# Mutations in a minibinder against a Bertelyvirus protein

The target was the dATP/dGTP diphosphohydrolase N-terminal domain-containing protein from Bertelyvirus.

Target sequence: MTDHPLVIRRDAIKKLHVAVAALTGWGRQSYHLGANALRIALERAMSTEDDGKWRYEALGFVEGTRQALEGMSDTYCDIPCDPLYAALSHARDLLRWEQPKHYDAVMTDIAPTVKALEDLARG

Starting binder sequence: RERRKRKKTKAEKKEFFNGPEKNEYMAEFKAKKDEFVDNMVALDRKKKALEAEGSAEAKKQVKETKKQMRAVEKKYQNQLSDLVKDYF

A model of the two together, with the target as the first chain:
């Protein structure tokens, strides 16, 4: 067995935490009204003591961010909206834990988006 | 209310983030998210208890509970879509 779903989830959540932190740290732009709360929920969901509440909090904020991003995408002048939307869609699928076959695709697909967001956050 | 039926311009969207409509949007979003989380946590606890029981009837109820969880998620997605249209 190459990787356990929990190991893949933890790694992908770590990368999403970096992407959310980059989004919330994107200085003069508030692209999502709940982005900081999403970051906090992701941090707590990675805790070994989470009984599922923070997993569903994170899922709720990820879906909320996805829908808001779809309606506000033209306000993200410096961030490519399609890769961010794709990363959030993969986060939604990963947080569901219901499609293990998506884990390899998620890791492949989100890495460039996470890197682009990290680069933008560093300025 | 009529402004909510047409798509906002880029300038109007930027003004939204600096004005009171942002707070209204966030309050409505939070209420819908909290409802979603509460429902999903309750159903997930029910699902886990049924999985631990493991009987044939419990396995049938796990499948029904999963259907209910997908329905809760779909309702939430629809609520969010409507909310976004109201504000963006």
């Amino acid at each position: 067995m190459t990787d356990h779903p929990l190991v893949i989830r933890r790694d992908a959540i770590k990368k999403l935490h970096v992407a959310v932190a980059a989004l919330t740290g994107w200085g003069r732009q508030s692209y999502h009204l709940g982005a900081n709360a999403l970051r906090i929920a992701l941090e707590r969901a990675m805790s070994t003591e989470d009984d599922g509440k923070w997993r569903y909090e994170a899922l709720g904020f990820v879906e909320g961010t996805r829908q808001a991003l779809e309606g506000m995408s033209d306000t993200y002048c410096d961030i490519p909206c399609d890769p961010l939307y794709a990363a959030l869609s993969h986060a939604r699928d990963l947080l569901r834990w219901e499609q293990p076959k998506h884990y390899d695709a998620v890791m492949t697909d989100i890495a460039p988006t996470v890197k682009a967001l990290e680069d933008l956050a560093r300025g | 209310r009529e402004r909510r039926k047409r798509k906002k311009t880029k300038a109007e969207k930027k003004e939204f983030f600096n004005g009171p409509e942002k707070n209204e949007y966030m309050a409505e979003f939070k209420a819908k998210k909290d409802e979603f989380v509460d429902n999903m946590v309750a159903l997930d606890r029910k699902k886990k208890a049924l999985e631990a029981e493991g009987s044939a009837e419990a396995k049938k109820q796990v499948k029904e509970t999963k259907k209910q969880m997908r329905a809760v998620e779909k309702k939430y997605q629809n609520q969010l879509s409507d909310l976004v249209k109201d504000y963006f």

All structures and binding outcomes described here were predicted by computation rather than measured.

## p.Phe16Asp + p.Phe17Tyr + p.Tyr76Arg

The candidate p.Phe16Asp + p.Phe17Tyr + p.Tyr76Arg ranked far worse than the starting design, which remained the incumbent. No reliable complex emerged. Binder Phe16 had lacked stable contacts, but Phe17 had rested against target Leu33 and Met72, and binder Tyr76 had hydrogen-bonded to the target's Gly60 backbone. The individual effects could not be separated.

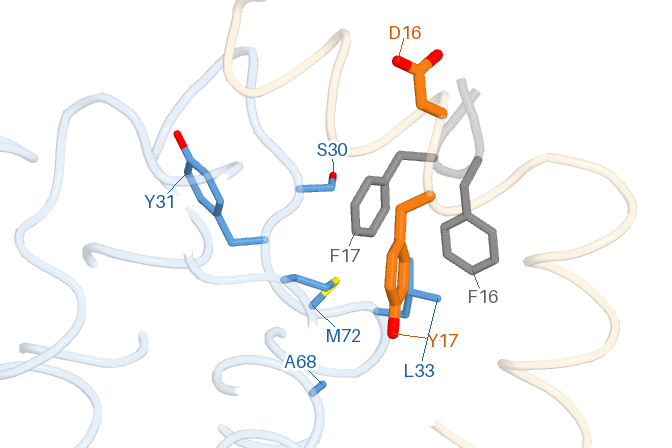
p.Phe17Tyr and p.Phe16Asp on the incumbent's pose, with old side chains gray, new ones orange, and target residues including Leu33 and Met72 blue. Each close-up shows one of several predicted models, with close polar atoms joined by dashes; the description keeps to bonds found in a majority of the models.

## p.Phe17Trp + p.Phe36Ser + p.Tyr76Arg

With p.Phe17Trp + p.Phe36Ser + p.Tyr76Arg, predicted binding was far worse and the binder's placement uncertain. Binder Phe36 had covered target Leu59 and Gly60, which a small, polar serine would probably do poorly. The recurring p.Tyr76Arg was also suspect, though never tested alone.

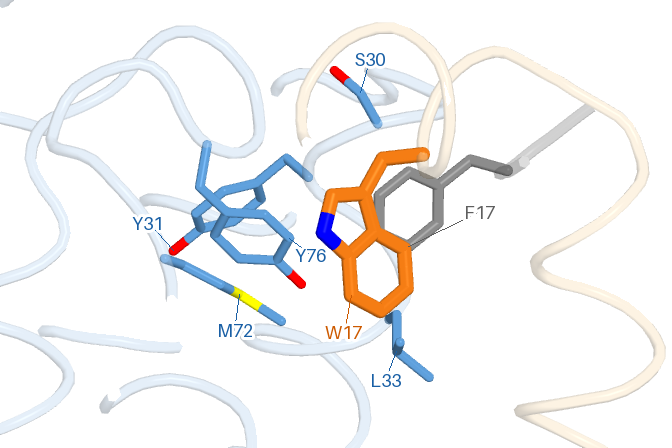
p.Phe17Trp with target Leu33, Met72 and Tyr76.

## p.Phe17Leu

On its own, p.Phe17Leu ranked about level with the incumbent and was not kept. This first-helix position exchanged target Leu33 and Met72 for Tyr31, while binder Phe88 gained target Ala68. An aromatic ring therefore seemed dispensable at binder position 17.

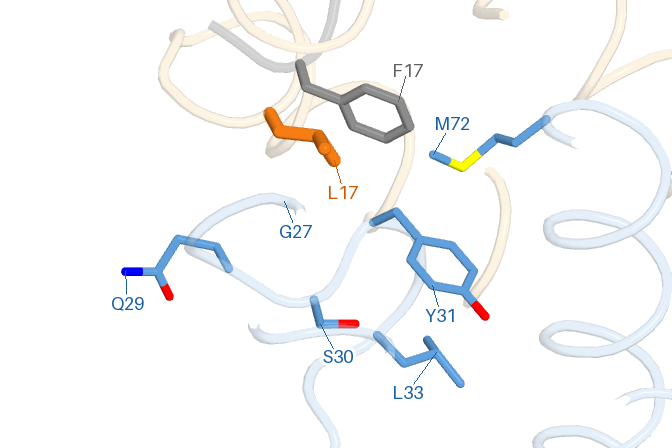
p.Phe17Leu with target Tyr31, Leu33 and Met72.

## p.Met26Tyr + p.Val37His + p.Met40Val

The combination p.Met26Tyr + p.Val37His + p.Met40Val ranked far worse and gave no dependable pose. Along the binder's second helix, Met26 had contacted target Leu33, Val37 target Tyr56 and Glu57, and Met40 target Tyr56. Reshaping these nonpolar side chains together may have spoiled the fit.

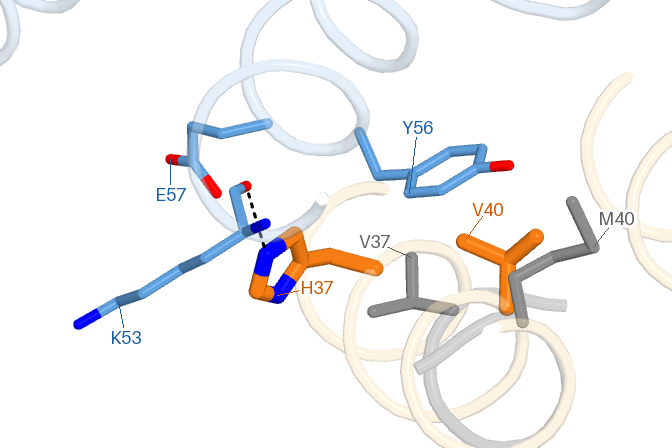
p.Val37His and p.Met40Val with target Lys53, Tyr56 and Glu57.

## p.Lys22Arg + p.Leu80Ile + p.Val84Ala

Predicted binding was essentially unchanged by p.Lys22Arg + p.Leu80Ile + p.Val84Ala, so the incumbent stayed. Binder position 22 made no lasting contact in either form. As the pose shifted, binder residue 80 kept target Gly64 and Gln67 but lost Glu63, and binder residue 84 moved from target Gln67 to Ala68. New packing by binder Tyr76 and Gln77, also in the third helix, may have compensated.

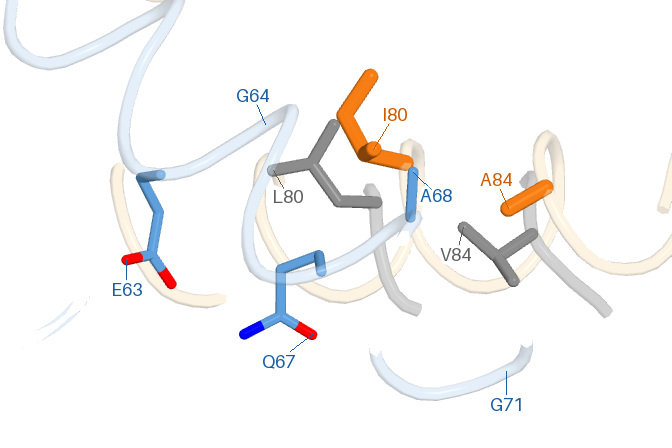
p.Leu80Ile and p.Val84Ala with target Gly64, Gln67 and Ala68.

## p.Lys8Arg + p.Asn39Asp + p.Glu73Arg

The candidate p.Lys8Arg + p.Asn39Asp + p.Glu73Arg ranked better and became the incumbent. Binder positions 8 and 39 had no consistent target partner before or after. In the third helix, binder Glu73 had formed a salt bridge with target Arg96, whereas Arg73 lay against it despite their like charges. Arginines can stack, but the contacts did not clearly explain the gain, and no single mutation could be credited.

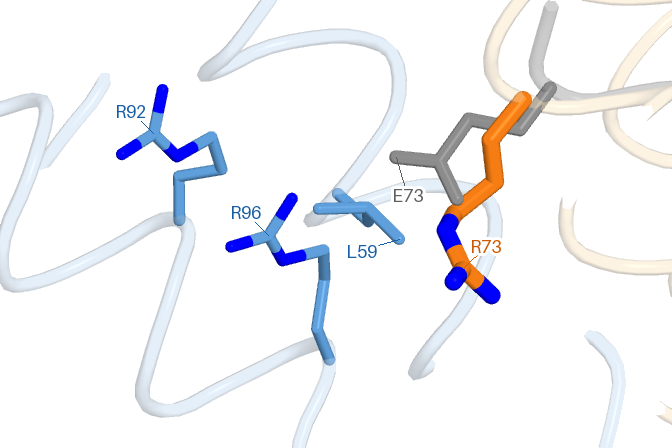
p.Glu73Arg with target Leu59, Arg92 and Arg96.

## p.Val41Gly

The p.Val41Gly candidate was predicted to bind far worse than the new incumbent. Binder Val41 had pressed against target Lys53, while glycine only grazed target Tyr56. Binder Lys13 also lost its salt bridge to target Asp74, gaining a hydrogen bond to the target's Met72 backbone. Glycine probably removed useful packing and may have loosened the second helix.

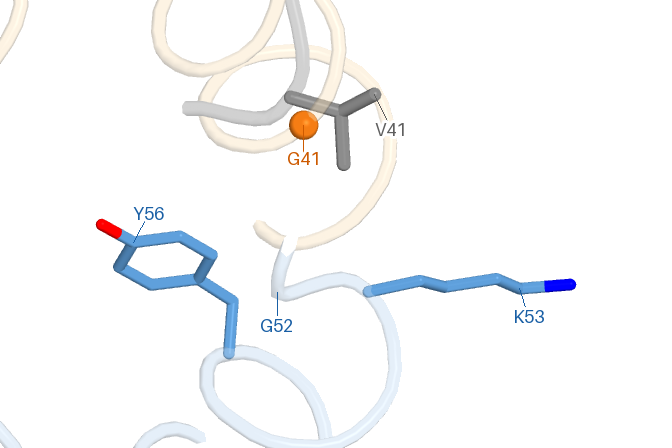
p.Val41Gly with target Gly52, Lys53 and Tyr56.

## p.Phe29His

Introducing p.Phe29His made the design rank worse. Binder Phe29, in the second helix, had lain against target Phe61 and Gly64. Histidine retained only Gly64, and binder Phe17 lost target Leu33. The smaller, more polar ring was apparently a poorer partner for target Phe61.

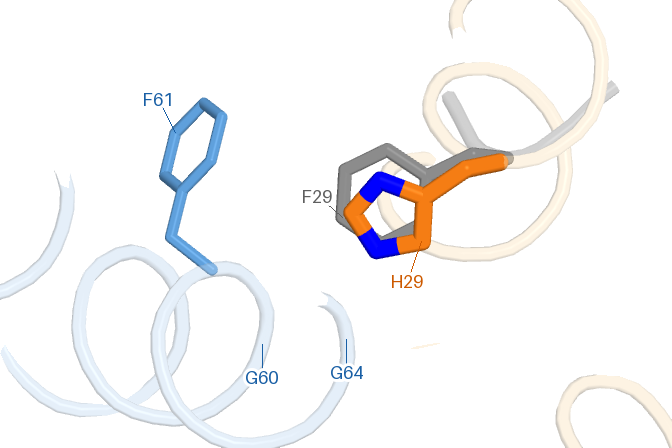
p.Phe29His with target Gly60, Phe61 and Gly64.

## p.Phe17Tyr + p.Phe29Ala + p.Lys47Phe

Together, p.Phe17Tyr + p.Phe29Ala + p.Lys47Phe ranked far worse. Binder Tyr17 kept target Gln29 and Met72 and hydrogen-bonded to Ser30, but lost target Leu33 and Tyr76. Binder Ala29 no longer reached target Phe61 or Gly64, and binder position 47 lost a marginal contact with target Glu98. Given the histidine result, removing the ring at binder position 29 plausibly contributed.

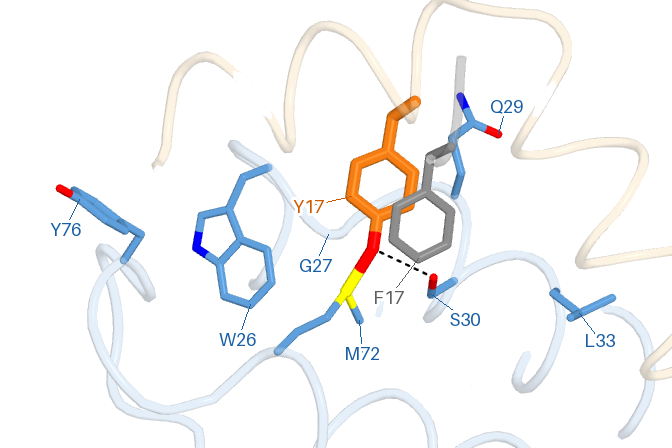
p.Phe17Tyr with target Gln29, Ser30, Leu33 and Met72.

## p.Lys10Arg

The mutation p.Lys10Arg left the ranking about the same and was not adopted. In the first helix, binder Lys10 had skimmed target Thr75, whereas arginine formed a salt bridge with target Asp78. Binder Lys13 gained target Met72 but lost its bridge to Asp74, and binder Phe17 lost target Tyr76, so the changes may have cancelled.

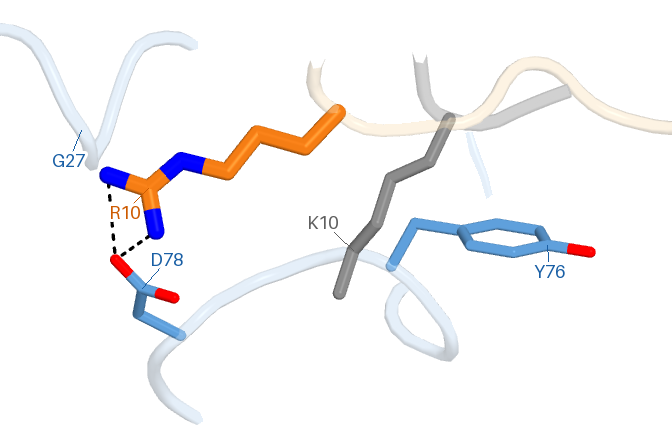
p.Lys10Arg with target Tyr76 and Asp78, the old binder overlaid on the new pose.

## p.Lys7Leu + p.Phe17Tyr + p.Met69Phe

The candidate p.Lys7Leu + p.Phe17Tyr + p.Met69Phe ranked on a par with the incumbent, which was retained. Binder loop position 7, previously without a stable partner, brushed target Tyr76, and binder position 69 still only grazed target Tyr56. Binder Tyr17 kept target Leu33 but lost Gln29, Met72 and Tyr76, and binder Lys13 lost its bridge to target Asp74. Those contacts appeared expendable in this setting.

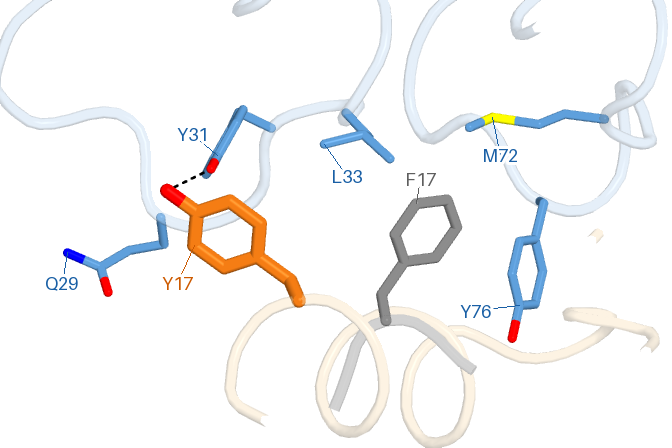
p.Phe17Tyr with target Gln29, Leu33, Met72 and Tyr76.

## p.Tyr25Asn + p.Gln77Met + p.Phe88Ile

Predicted binding was far worse with p.Tyr25Asn + p.Gln77Met + p.Phe88Ile, and the complex could not be modelled with confidence. Binder Tyr25 had lightly touched target Gly64 and Ala68, binder Gln77 had met target Glu63, and the binder's terminal Phe88 had rested on target Met72. Which replacement mattered remained unresolved.

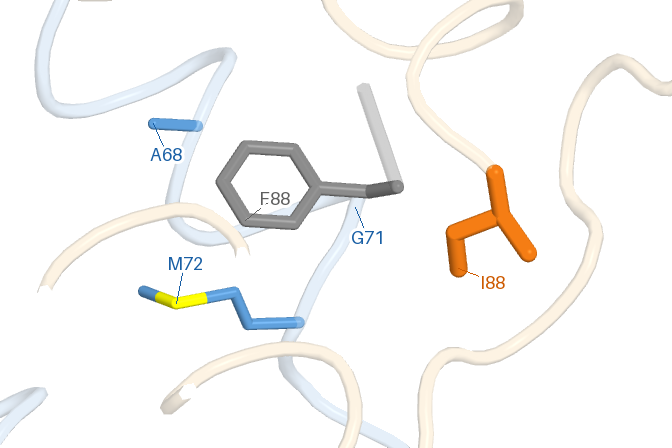
p.Phe88Ile on the incumbent's pose, with target Ala68, Gly71 and Met72.

## p.Lys14Tyr

With p.Lys14Tyr, the design ranked much as before, and the mutation was not carried forward. Tyrosine turned a glancing contact between the first helix and target Tyr76 into fuller packing. Gains elsewhere included a salt bridge from binder Arg45 to target Asp51 and a hydrogen bond from binder Gln77 to target Glu63. Why these brought no benefit was unclear.

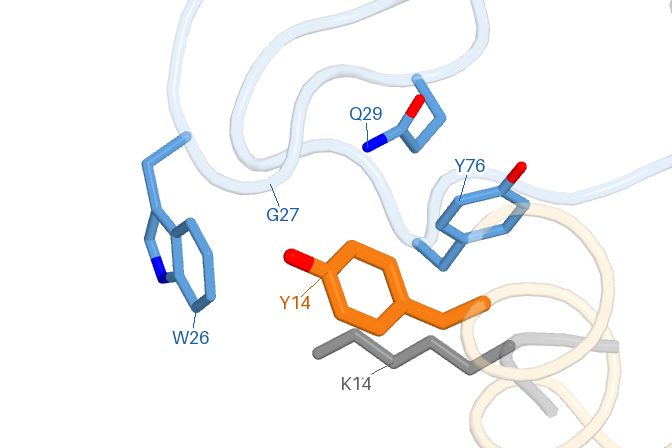
p.Lys14Tyr with target Trp26, Gln29 and Tyr76.

## p.Lys10Gln + p.Lys13Ser + p.Lys33Phe

The set p.Lys10Gln + p.Lys13Ser + p.Lys33Phe ranked far worse, with no trustworthy binding geometry. Binder Lys10 had been peripheral, but Lys13 had engaged target Gly71, Asp74, Thr75 and Tyr76, and binder Lys33 had lain across target Gly60 and Phe61. Lost packing, reduced positive charge or a bulky ring at binder position 33 could each have contributed.

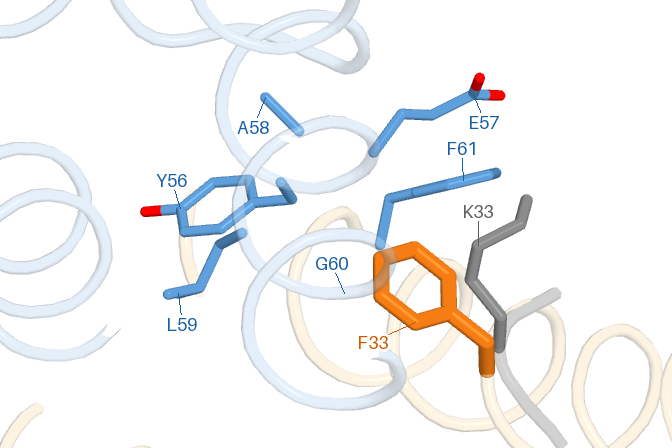
p.Lys33Phe on the incumbent's pose, with target Glu57, Gly60 and Phe61.

## p.Lys13Leu

The p.Lys13Leu candidate was predicted to bind better and replaced the incumbent. In the first helix, leucine gave up lysine's hydrogen bond to the target's Gly71 backbone and its salt bridge with target Asp74. It kept target Thr75 and Tyr76 and added Met72, suggesting that nonpolar packing suited this patch better than charge pairing.

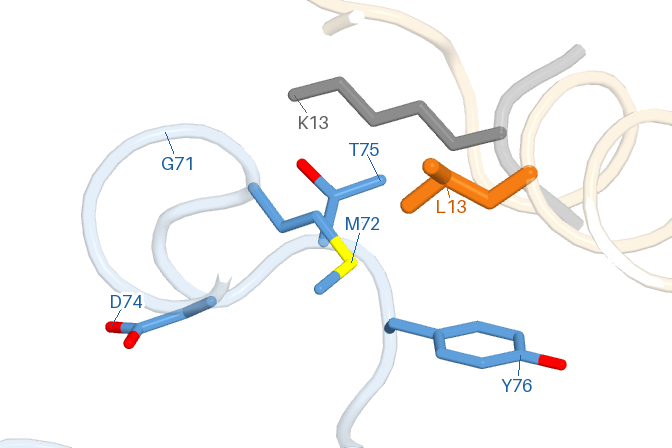
p.Lys13Leu with target Met72, Asp74, Thr75 and Tyr76.

## p.Lys7Asn

Against this incumbent, p.Lys7Asn ranked worse. Binder Lys7 now had a hydrogen bond to target Ser73, whereas the shorter asparagine found no lasting partner. Binder Leu13 also lost target Thr75, although binder Asp44 gained a hydrogen bond to target Tyr56. Lysine's reach may have mattered only once the Ser73 bond existed, which would fit the earlier tolerance of leucine in this loop.

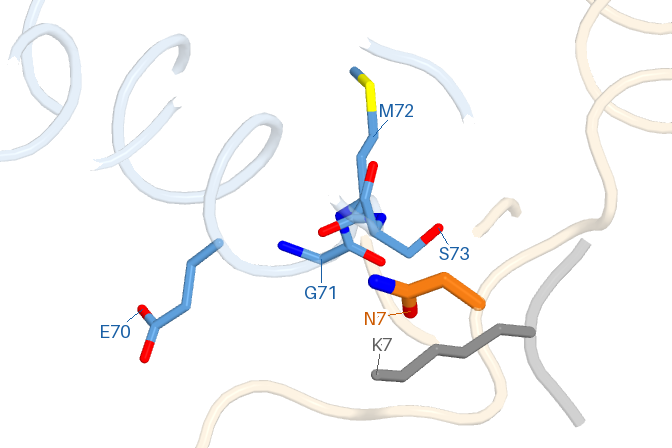
p.Lys7Asn with target Glu70, Met72 and Ser73.

## p.Arg8Met + p.Phe17His + p.Arg73Ile

The candidate p.Arg8Met + p.Phe17His + p.Arg73Ile was predicted to bind far worse. Binder position 8 went from grazing target Thr75 to backbone hydrogen bonds with target Thr75 and Tyr76, and binder Lys7 gained a salt bridge to target Asp74. However, binder His17 left target Met72 and Tyr76 for faint contacts with Ser30 and Leu33, and binder Ile73 scarcely reached target Arg96. The lost packing probably outweighed the loop's gains.

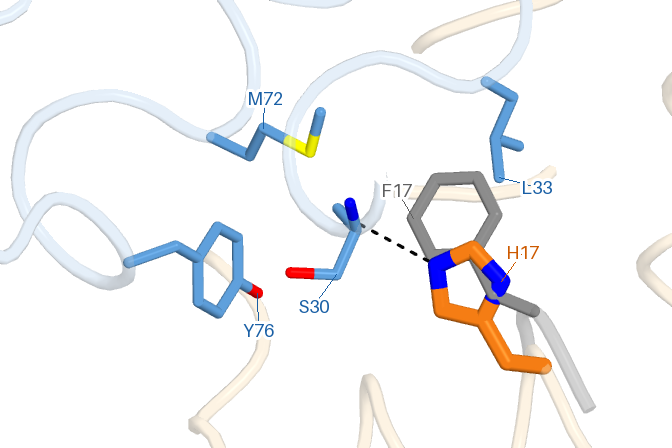
p.Phe17His with target Ser30, Leu33, Met72 and Tyr76.

## p.Lys8Arg + p.Lys13Leu + p.Asn39Asp + p.Glu73Arg

The best design overall carried p.Lys8Arg + p.Lys13Leu + p.Asn39Asp + p.Glu73Arg. It ranked far better than the start, and its interface was predicted with confidence.

Final binder sequence: RERRKRKRTKAELKEFFNGPEKNEYMAEFKAKKDEFVDDMVALDRKKKALEAEGSAEAKKQVKETKKQMRAVRKKYQNQLSDLVKDYF

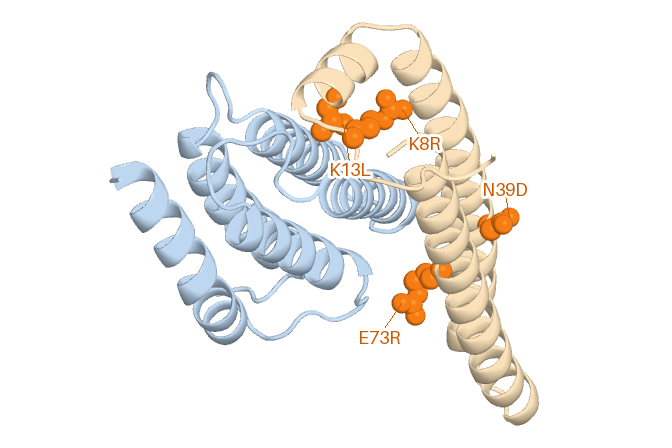
The final complex, with the target pale blue, the binder pale orange and side chains that differ from the start as orange spheres.

The predictions favored largely nonpolar coverage of the target's helical surface from Lys53 to Met72. Single mutations supported a large hydrophobic ring at binder position 29, valine over glycine at 41, leucine over lysine at 13 and, alongside that leucine, lysine over asparagine at 7. Binder Lys33, Phe36, Val37, Met40, Tyr76, Gln77 and Phe88 also carried the modelled interface, but were changed only in groups. Binder Arg73, against target Arg96, was likewise favored only as part of a group. Binder position 17 tolerated leucine and, in one combination, tyrosine, while positions 80 and 84 accepted other aliphatic residues.

The predictions disfavored shrinking the side chains at binder positions 29 and 41, and every combination that altered binder Phe36, Val37, Met40 or Tyr76. Extra salt bridges or hydrogen bonds at the interface's edge were not enough to improve predicted binding.